The target is a virulence factor domain-containing protein from Actinomycetota.

Target sequence: MSRRRTAELVVIWWRDIPAQVNAQLGRERHQIVLPERFQRAIDRAKRKAGITTAAADVAQWRRRSRPLTGDPAEAAAGEARRLEELYDRSRLARIAANGGHDPAGAESPHDTAPAASSPTPPSPEEIP

Starting nanobody, numbered sequentially along its chain: EVQLVESGGGLVQAGGSLRLSCVASGITLSNGLSAWYRQPPGNERDWVATIYFKRIYYADSVKGRFTVSRDNAKNTLYLQMNSLEPEDTATYYCWDKVDEIWGQGTLVTVSS

This is the structural model for those sequences.
């Protein structure tokens, strides 16, 4: 199955911890992996959550997207900077200690419908 | 246009091995969140394995028998399947989470 990409800003999360920003336009993708402290927070969160199976772990990866305006490279860099500032070391430590859950992370209630743990094709539901 | 194309399926005897390939175009698979799923005849699609960054996950039913890997230079995702059992008979699909796309699938039939 093939699909023409629209201009989207996509962030990949493990629960409420962001990991990666993607800006997609046509055949072009601008990808920014967030600093290592985000990956360490994810690893700590998994231990605190007591997740013992691969299926339970992989089910926590979430996709959140919104329409992209302006230049994709600038949008990706801007979102990465925004996430780095918003998720400082103390906030990440709290989220990790809480098993990856951030009550304050619901700042954007627009896509409270989380991506299903198992993707079902074709998915009409999207996380704007 | 983004596309995933699976290949390498076929008929194999129980206990045998097979390697599936998924070639991506229009996206770069490195650092992507990619997965293999399978759909047994008459059943729902089941998760098989996921690779993201340096993280690799396997369903319990295939752990130790299947290995997922990625060749970034060829923009290709692989599924090495060893010690195949008749219960592994299914159409195998690759999936990319960032673009939310499926490949067309490749059929694997394991005869006893």
């Amino acid at each position: 199955m093939s699909r023409r990409r629209t201009a989207e800003l996509v962030v990949i999360w493990w629960r409420d911890i962001p990991a990666q920003v993607n800006a997609q336009l046509g055949r072009e993708r601008h990808q920014i992996v967030l600093p290592e402290r985000f990956q360490r927070a994810i690893d700590r969160a998994k231990r605190k959550a007591g997740i013992t199976t691969a299926a339970a772990d992989v089910a926590q990866w979430r996709r959140r997207s919104r329409p992209l305006t302006g230049d994709p490279a600038e949008a990706a860099a801007g979102e990465a900077r925004r996430l780095e500032e918003l998720y400082d070391r103390s906030r990440l430590a709290r989220i990790a200690a809480n098993g990856g859950h951030d009550p304050a992370g619901a700042e954007s209630p627009h896509d409270t419908a989380p991506a299903a743990s198992s993707p079902t094709p074709p998915s009409p539901e999207e996380i704007p | 246009e983004v596309q995933l194309v699976e290949s390498g399926g076929g008929l194999v005897q129980a206990g045998g091995s097979l390697r599936l390939s998924c070639v991506a175009s229009g996206i770069t698979l490195s650092n992507g969140l990619s997965a293999w799923y399978r759909q047994p005849p008459g059943n729902e699609r089941d998760w098989v394995a996921t690779i993201y960054f340096k993280r690799i996950y396997y369903a319990d039913s295939v752990k130790g028998r299947f290995t997922v890997s990625r060749d970034n230079a060829k923009n290709t995702l692989y599924l090495q399947m060893n010690s195949l059992e008749p219960e592994d008979t299914a159409t195998y699909y690759c999936w990319d989470k960032v673009d939310e796309i499926w490949g067309q699938g490749t059929l694997v039939t394991v005869s006893s």

All structures and binding outcomes here are computed predictions, with no experiment behind them.

The first trial combines Arg55Ser and Asp99Glu in the binder. Benchmarked against the starting design, the variant ranks far lower for predicted binding. Arg55 originally hydrogen-bonds to target Gln39 and pairs with Asp43, while Asp99 pairs with target Arg5 and Arg29. Serine cannot match arginine's reach or charge, a plausible cause, but the variant has no reliable pose to inspect.

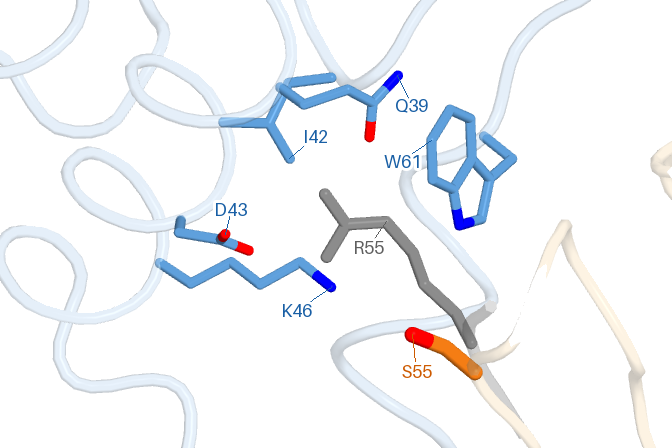
Arg55Ser overlaid on the earlier pose near target Gln39, Asp43 and Trp61, with the old side chain gray, the new one orange and target residues blue. Here and below, any dashes link polar atoms that lie close in one sampled model; the text goes by what most predictions agree on, which may be fewer bonds.

The predicted outcome of Lys97Arg with Val98Pro is a large loss of binding, again without a dependable pose. Both original CDR3 residues form backbone hydrogen bonds to target Arg63, and Val98 nestles against target Val10 and Ile12. Proline restricts the backbone and lacks an amide hydrogen, so it may disrupt this arrangement.

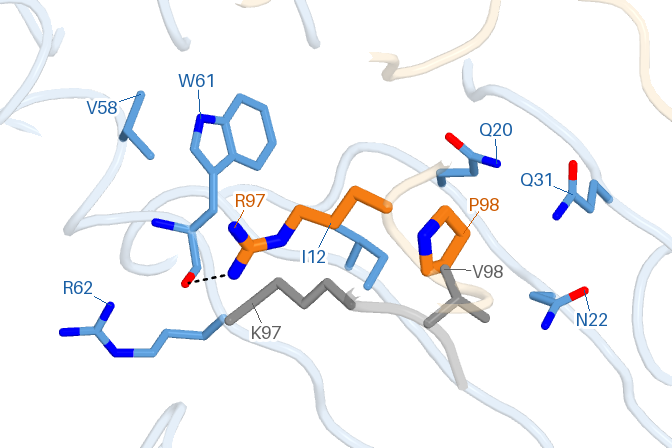
Val98Pro and Lys97Arg near target Ile12, Asn22, Trp61 and Arg62.

Leu33Phe with Tyr57Trp strengthens predicted binding. Binder Phe33 keeps leucine's contact with target Trp61 and also reaches Ile12. Binder Trp57 gives up tyrosine's hydrogen bonds to target Lys46 and Trp61, but keeps one to Asp57 and lies against Ala54, Val58 and Trp61. Larger aromatic rings probably cover this mostly nonpolar surface better. Both mutations enter the working design.

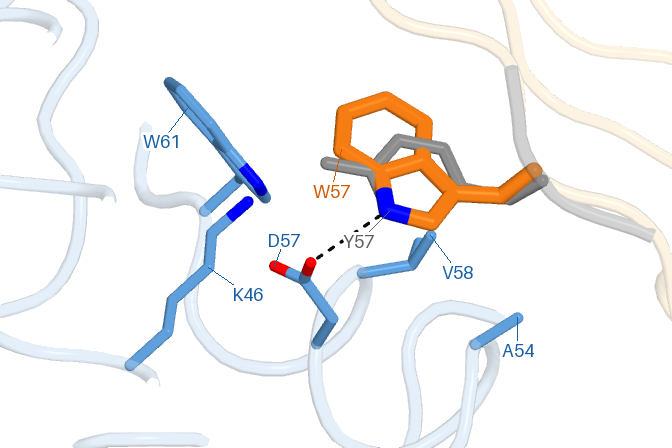
Tyr57Trp among target Lys46, Ala54, Asp57, Val58 and Trp61.

For Ser30Asn with Lys97Ser, the prediction is a steep regression from the working design, and no trustworthy pose emerges. Ser30 had a backbone hydrogen bond to target Gln31, and Lys97 lay along target Trp61 and Arg62. Shortening residue 97 may sacrifice that packing, though the two effects cannot be separated.

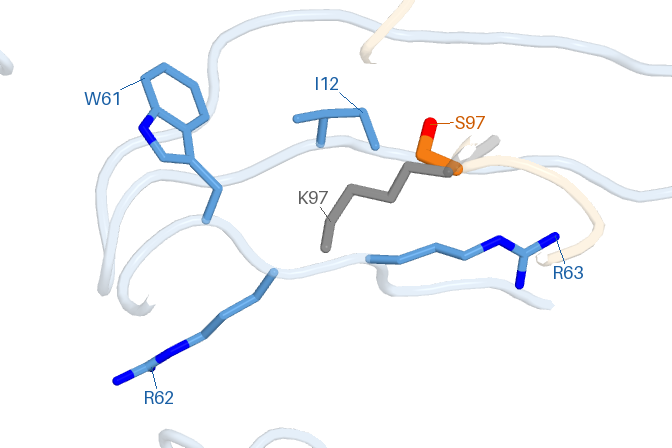
Lys97Ser overlaid on the earlier pose beside target Ile12, Trp61, Arg62 and Arg63.

Benchmarked against the working design, the Phe53Leu and Lys97Met variant ranks higher for predicted binding. Leu53 stays on target Val33 but leaves Gln39. Met97 keeps the backbone bond to target Arg63 and packs against Ile12, Trp61, Arg62 and Arg63. Methionine offers lysine-like reach without the charge, which plausibly suits a nonpolar patch bordered by arginines. Binder Tyr52 also gains contact with Ile12 and a hydrogen bond to target Gln20, while binder Asp96 loses its salt bridge to Arg29. Both mutations are carried forward.

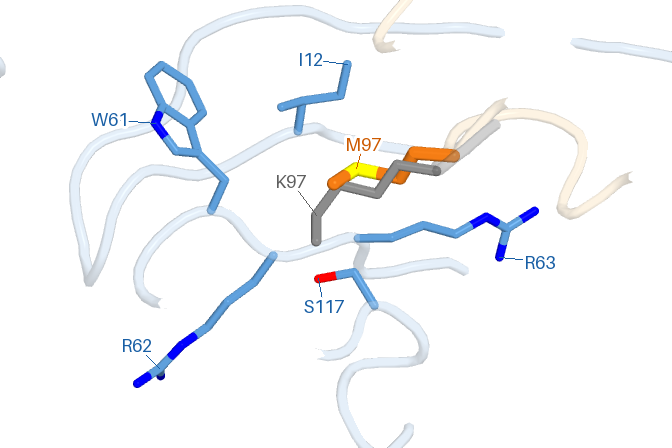
Lys97Met beside target Ile12, Trp61, Arg62 and Arg63.

The outcome of Ile27Met with Leu53Tyr is no real change in predicted binding. Residue 27 only grazes target Arg29 in either form. Tyr53 adds packing on target Gln39 and a hydrogen bond to Glu36, without evident benefit, so the working design stays as it is.

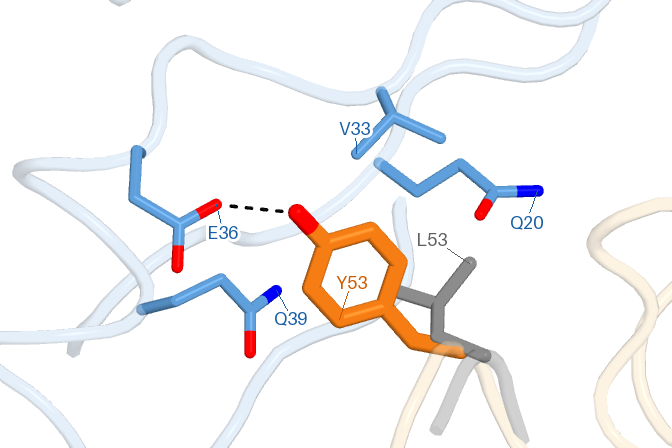
Leu53Tyr near target Val33, Glu36 and Gln39.

Tyr52Ile with Arg55Trp weakens predicted binding. Ile52 retains target Trp61 but loses Ile12 and Gln20. Trp55 packs broadly and hydrogen-bonds to target Asp43, yet forfeits arginine's salt bridge there and its hydrogen bonds to Gln39. Although binder Lys54 now pairs with Asp43, the new contacts apparently fail to compensate.

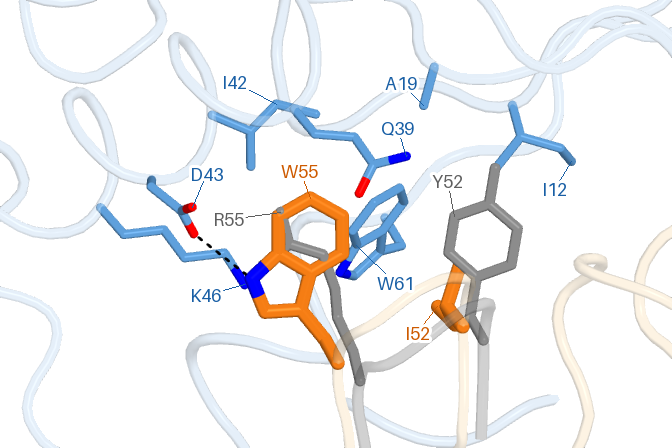
Arg55Trp and Tyr52Ile near target Ile12, Gln39, Asp43 and Trp61.

With Ile27Leu and Tyr52Glu, predicted binding falls far below that of the working design. Residue 27 remains peripheral. Glu52 forms a salt bridge with target Lys46, but abandons Ile12 and Gln20 and sits close to the negative Asp57. Binder Arg55 and Trp57 lose hydrogen bonds too. Trading the ring for a carboxylate likely unsettles this whole part of CDR2.

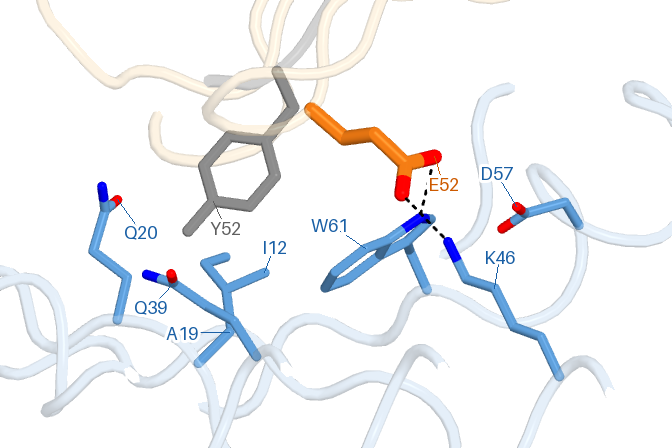
Tyr52Glu among target Ile12, Gln20, Lys46, Asp57 and Trp61.

Set against the working design, the Ile27Leu and Thr50Ile variant ranks about equally for predicted binding and is not kept. Ile50 turns a glancing contact with target Val58 into proper packing, to no clear advantage. Leu27 again only brushes target Arg29, and its tolerance here points to Glu52 as the cause of the previous drop.

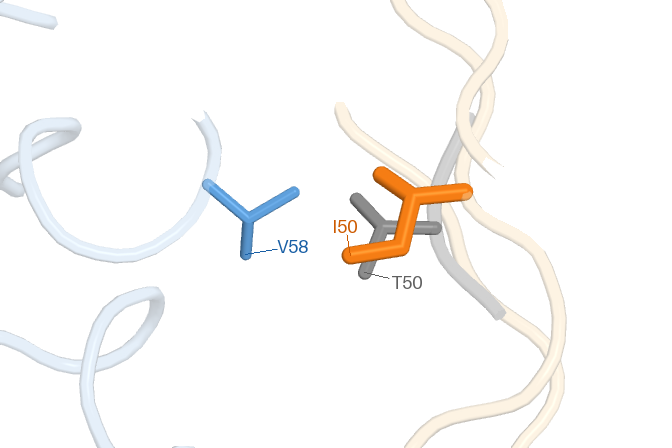
Thr50Ile beside target Val58.

The predicted outcome of Leu53Ala with Arg55Lys is a loss of binding. Ala53 no longer reaches target Val33. Lys55 loses arginine's contacts with target Gln39, Asp43 and Trp61 while staying near the like-charged Lys46. Positive charge alone seems unable to stand in for the longer, flat-ended arginine, though the smaller residue 53 may share the cost.

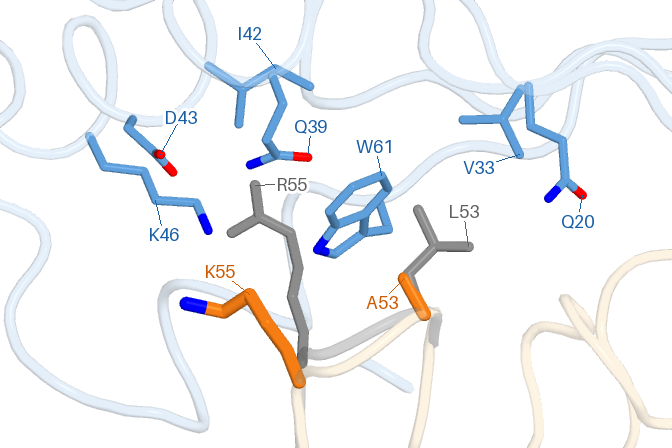
Arg55Lys and Leu53Ala near target Val33, Gln39, Asp43 and Lys46.

Gly26Ala with Asp99Ser leaves predicted binding essentially unchanged, and neither is adopted. Residue 26 stays at the fringe, near target Arg27. Ser99 loses aspartate's hydrogen bond to target Gln24 and salt bridge to Arg29, and the pose shifts. Those polar contacts may contribute little, perhaps because water competes well for them.

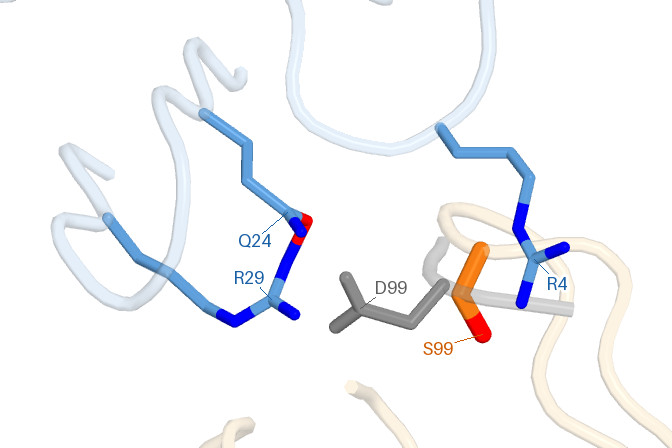
Asp99Ser near target Gln24 and Arg29.

For Thr28Asp with Asn31Tyr, the prediction is level with the working design, which is retained. Residue 28 scarcely meets target Gln31 either way. Binder Tyr31 preserves the backbone bond to target Gln20 and the contact with Val33, adding packing on Gln20 and Gln31. This may be offset as binder Phe33 and Tyr52 lose target Ile12.

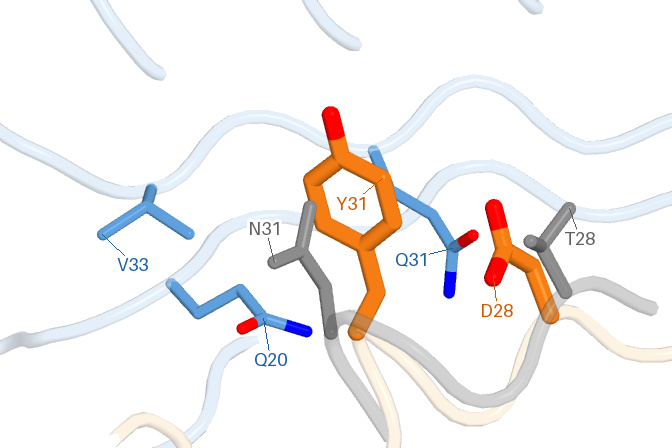
Asn31Tyr and Thr28Asp near target Gln20, Gln31 and Val33.

Benchmarked against the working design, the Asn31Tyr and Arg55Gly variant ranks lower for predicted binding. Tyr31 behaves much as before, with the same losses at target Ile12, while Gly55 makes no lasting contact. Since Tyr31 was just tolerated, removing arginine's hold on target Gln39 and Asp43 is the likely cause.

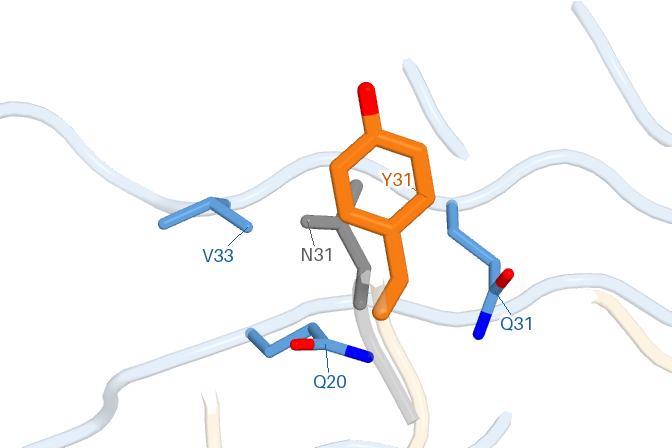
Asn31Tyr beside target Gln20, Gln31 and Val33.

The outcome of Tyr52Phe with Asp99Glu is no real change in predicted binding, and the pair is set aside. Phe52 loses the hydrogen bond to target Gln20 but still packs against Ile12, Gln20 and Trp61, adding Ala19. The ring therefore seems to matter more than the hydroxyl. Glu99 keeps the salt bridge to target Arg29, and its tolerance suggests that Ser55 drove the first trial's loss.

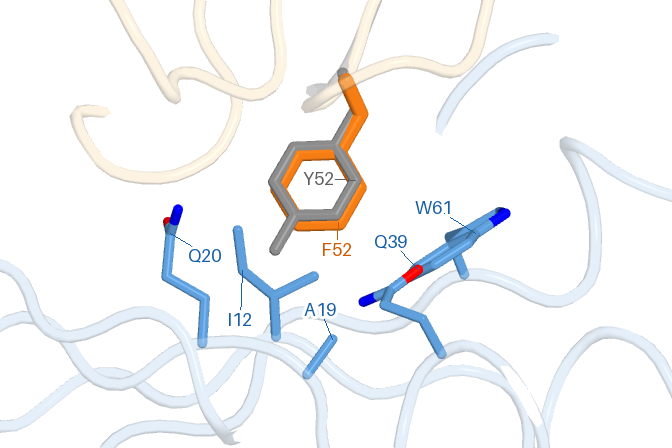
Tyr52Phe among target Ile12, Ala19, Gln20 and Trp61.

Met97Phe with Asp99Glu leaves predicted binding about the same and is not carried forward. Phe97 loses target Ile12 and Trp61 but retains Arg62, Arg63 and the backbone bond, while Glu99 again pairs with target Arg29. The contacts do not explain why the lost packing costs so little.

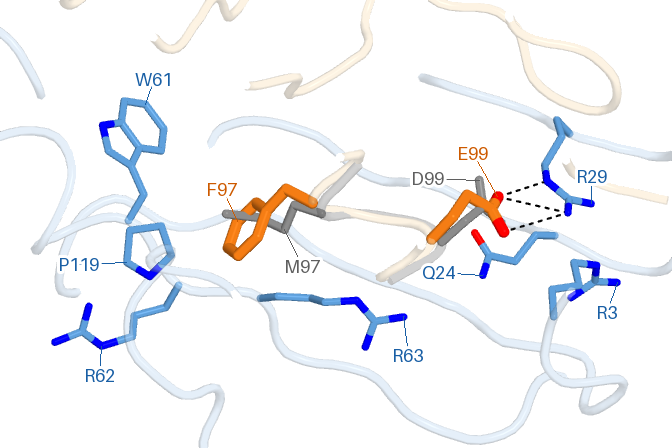
Met97Phe and Asp99Glu near target Arg29, Trp61, Arg62 and Arg63.

With Phe33Leu and Tyr52Glu, the prediction is a severe regression, and no credible pose remains. The mutations remove two rings that rested on target Ile12 and Trp61. The starting design docked with Leu33, whereas Glu52 has already accompanied a large loss, making glutamate the stronger suspect.

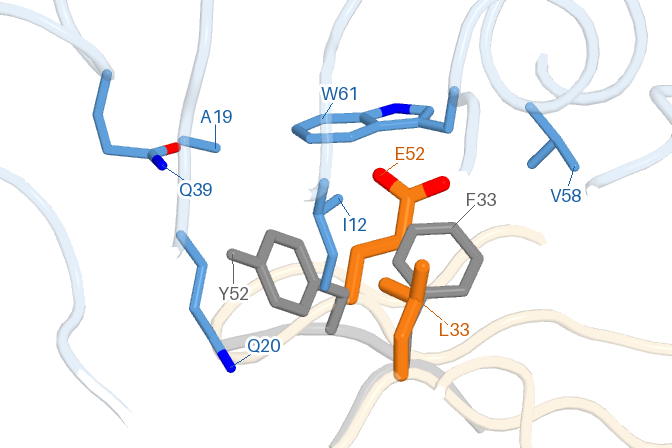
Tyr52Glu and Phe33Leu overlaid on the earlier pose near target Ile12, Gln20 and Trp61.

The best design overall comes from the fifth trial and carries Leu33Phe, Phe53Leu, Tyr57Trp and Lys97Met. Its modelled interface is confident, and its predicted binding ranks far above the start. The mutations arrived in pairs, so none earns individual credit.

Final sequence: EVQLVESGGGLVQAGGSLRLSCVASGITLSNGFSAWYRQPPGNERDWVATIYLKRIWYADSVKGRFTVSRDNAKNTLYLQMNSLEPEDTATYYCWDMVDEIWGQGTLVTVSS

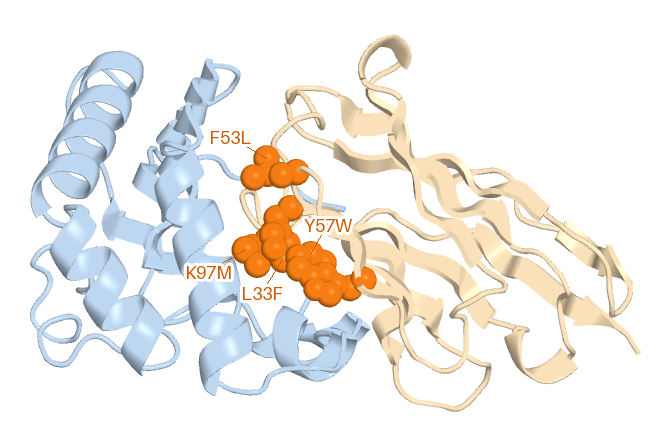
The final complex, with the target pale blue, the binder pale orange and the side chains that differ from the start as orange spheres.

The predictions favor a binder that covers the target's surface around Ile12, Val58 and Trp61 with large, uncharged side chains: Phe33, Tyr or Phe at 52, Trp57, and Met or Phe at 97. Binder Trp47 extends this cover to target Ala54 and Ala55, and Val98 reaches target Val10, while the CDR3 backbone bonds to Arg63. The most valuable charged residue appears to be binder Arg55, facing target Gln39 and Asp43, since every variant replacing it fares worse. Binder position 53 accepts leucine or tyrosine against target Val33, and positions 26, 27, 28, 31, 50 and 99 tolerate the substitutions tried without clear gain. The predictions argue against glutamate at 52 and replacement of Arg55 and, less certainly because they come from paired mutations, against isoleucine at 52, serine at 97 and proline at 98.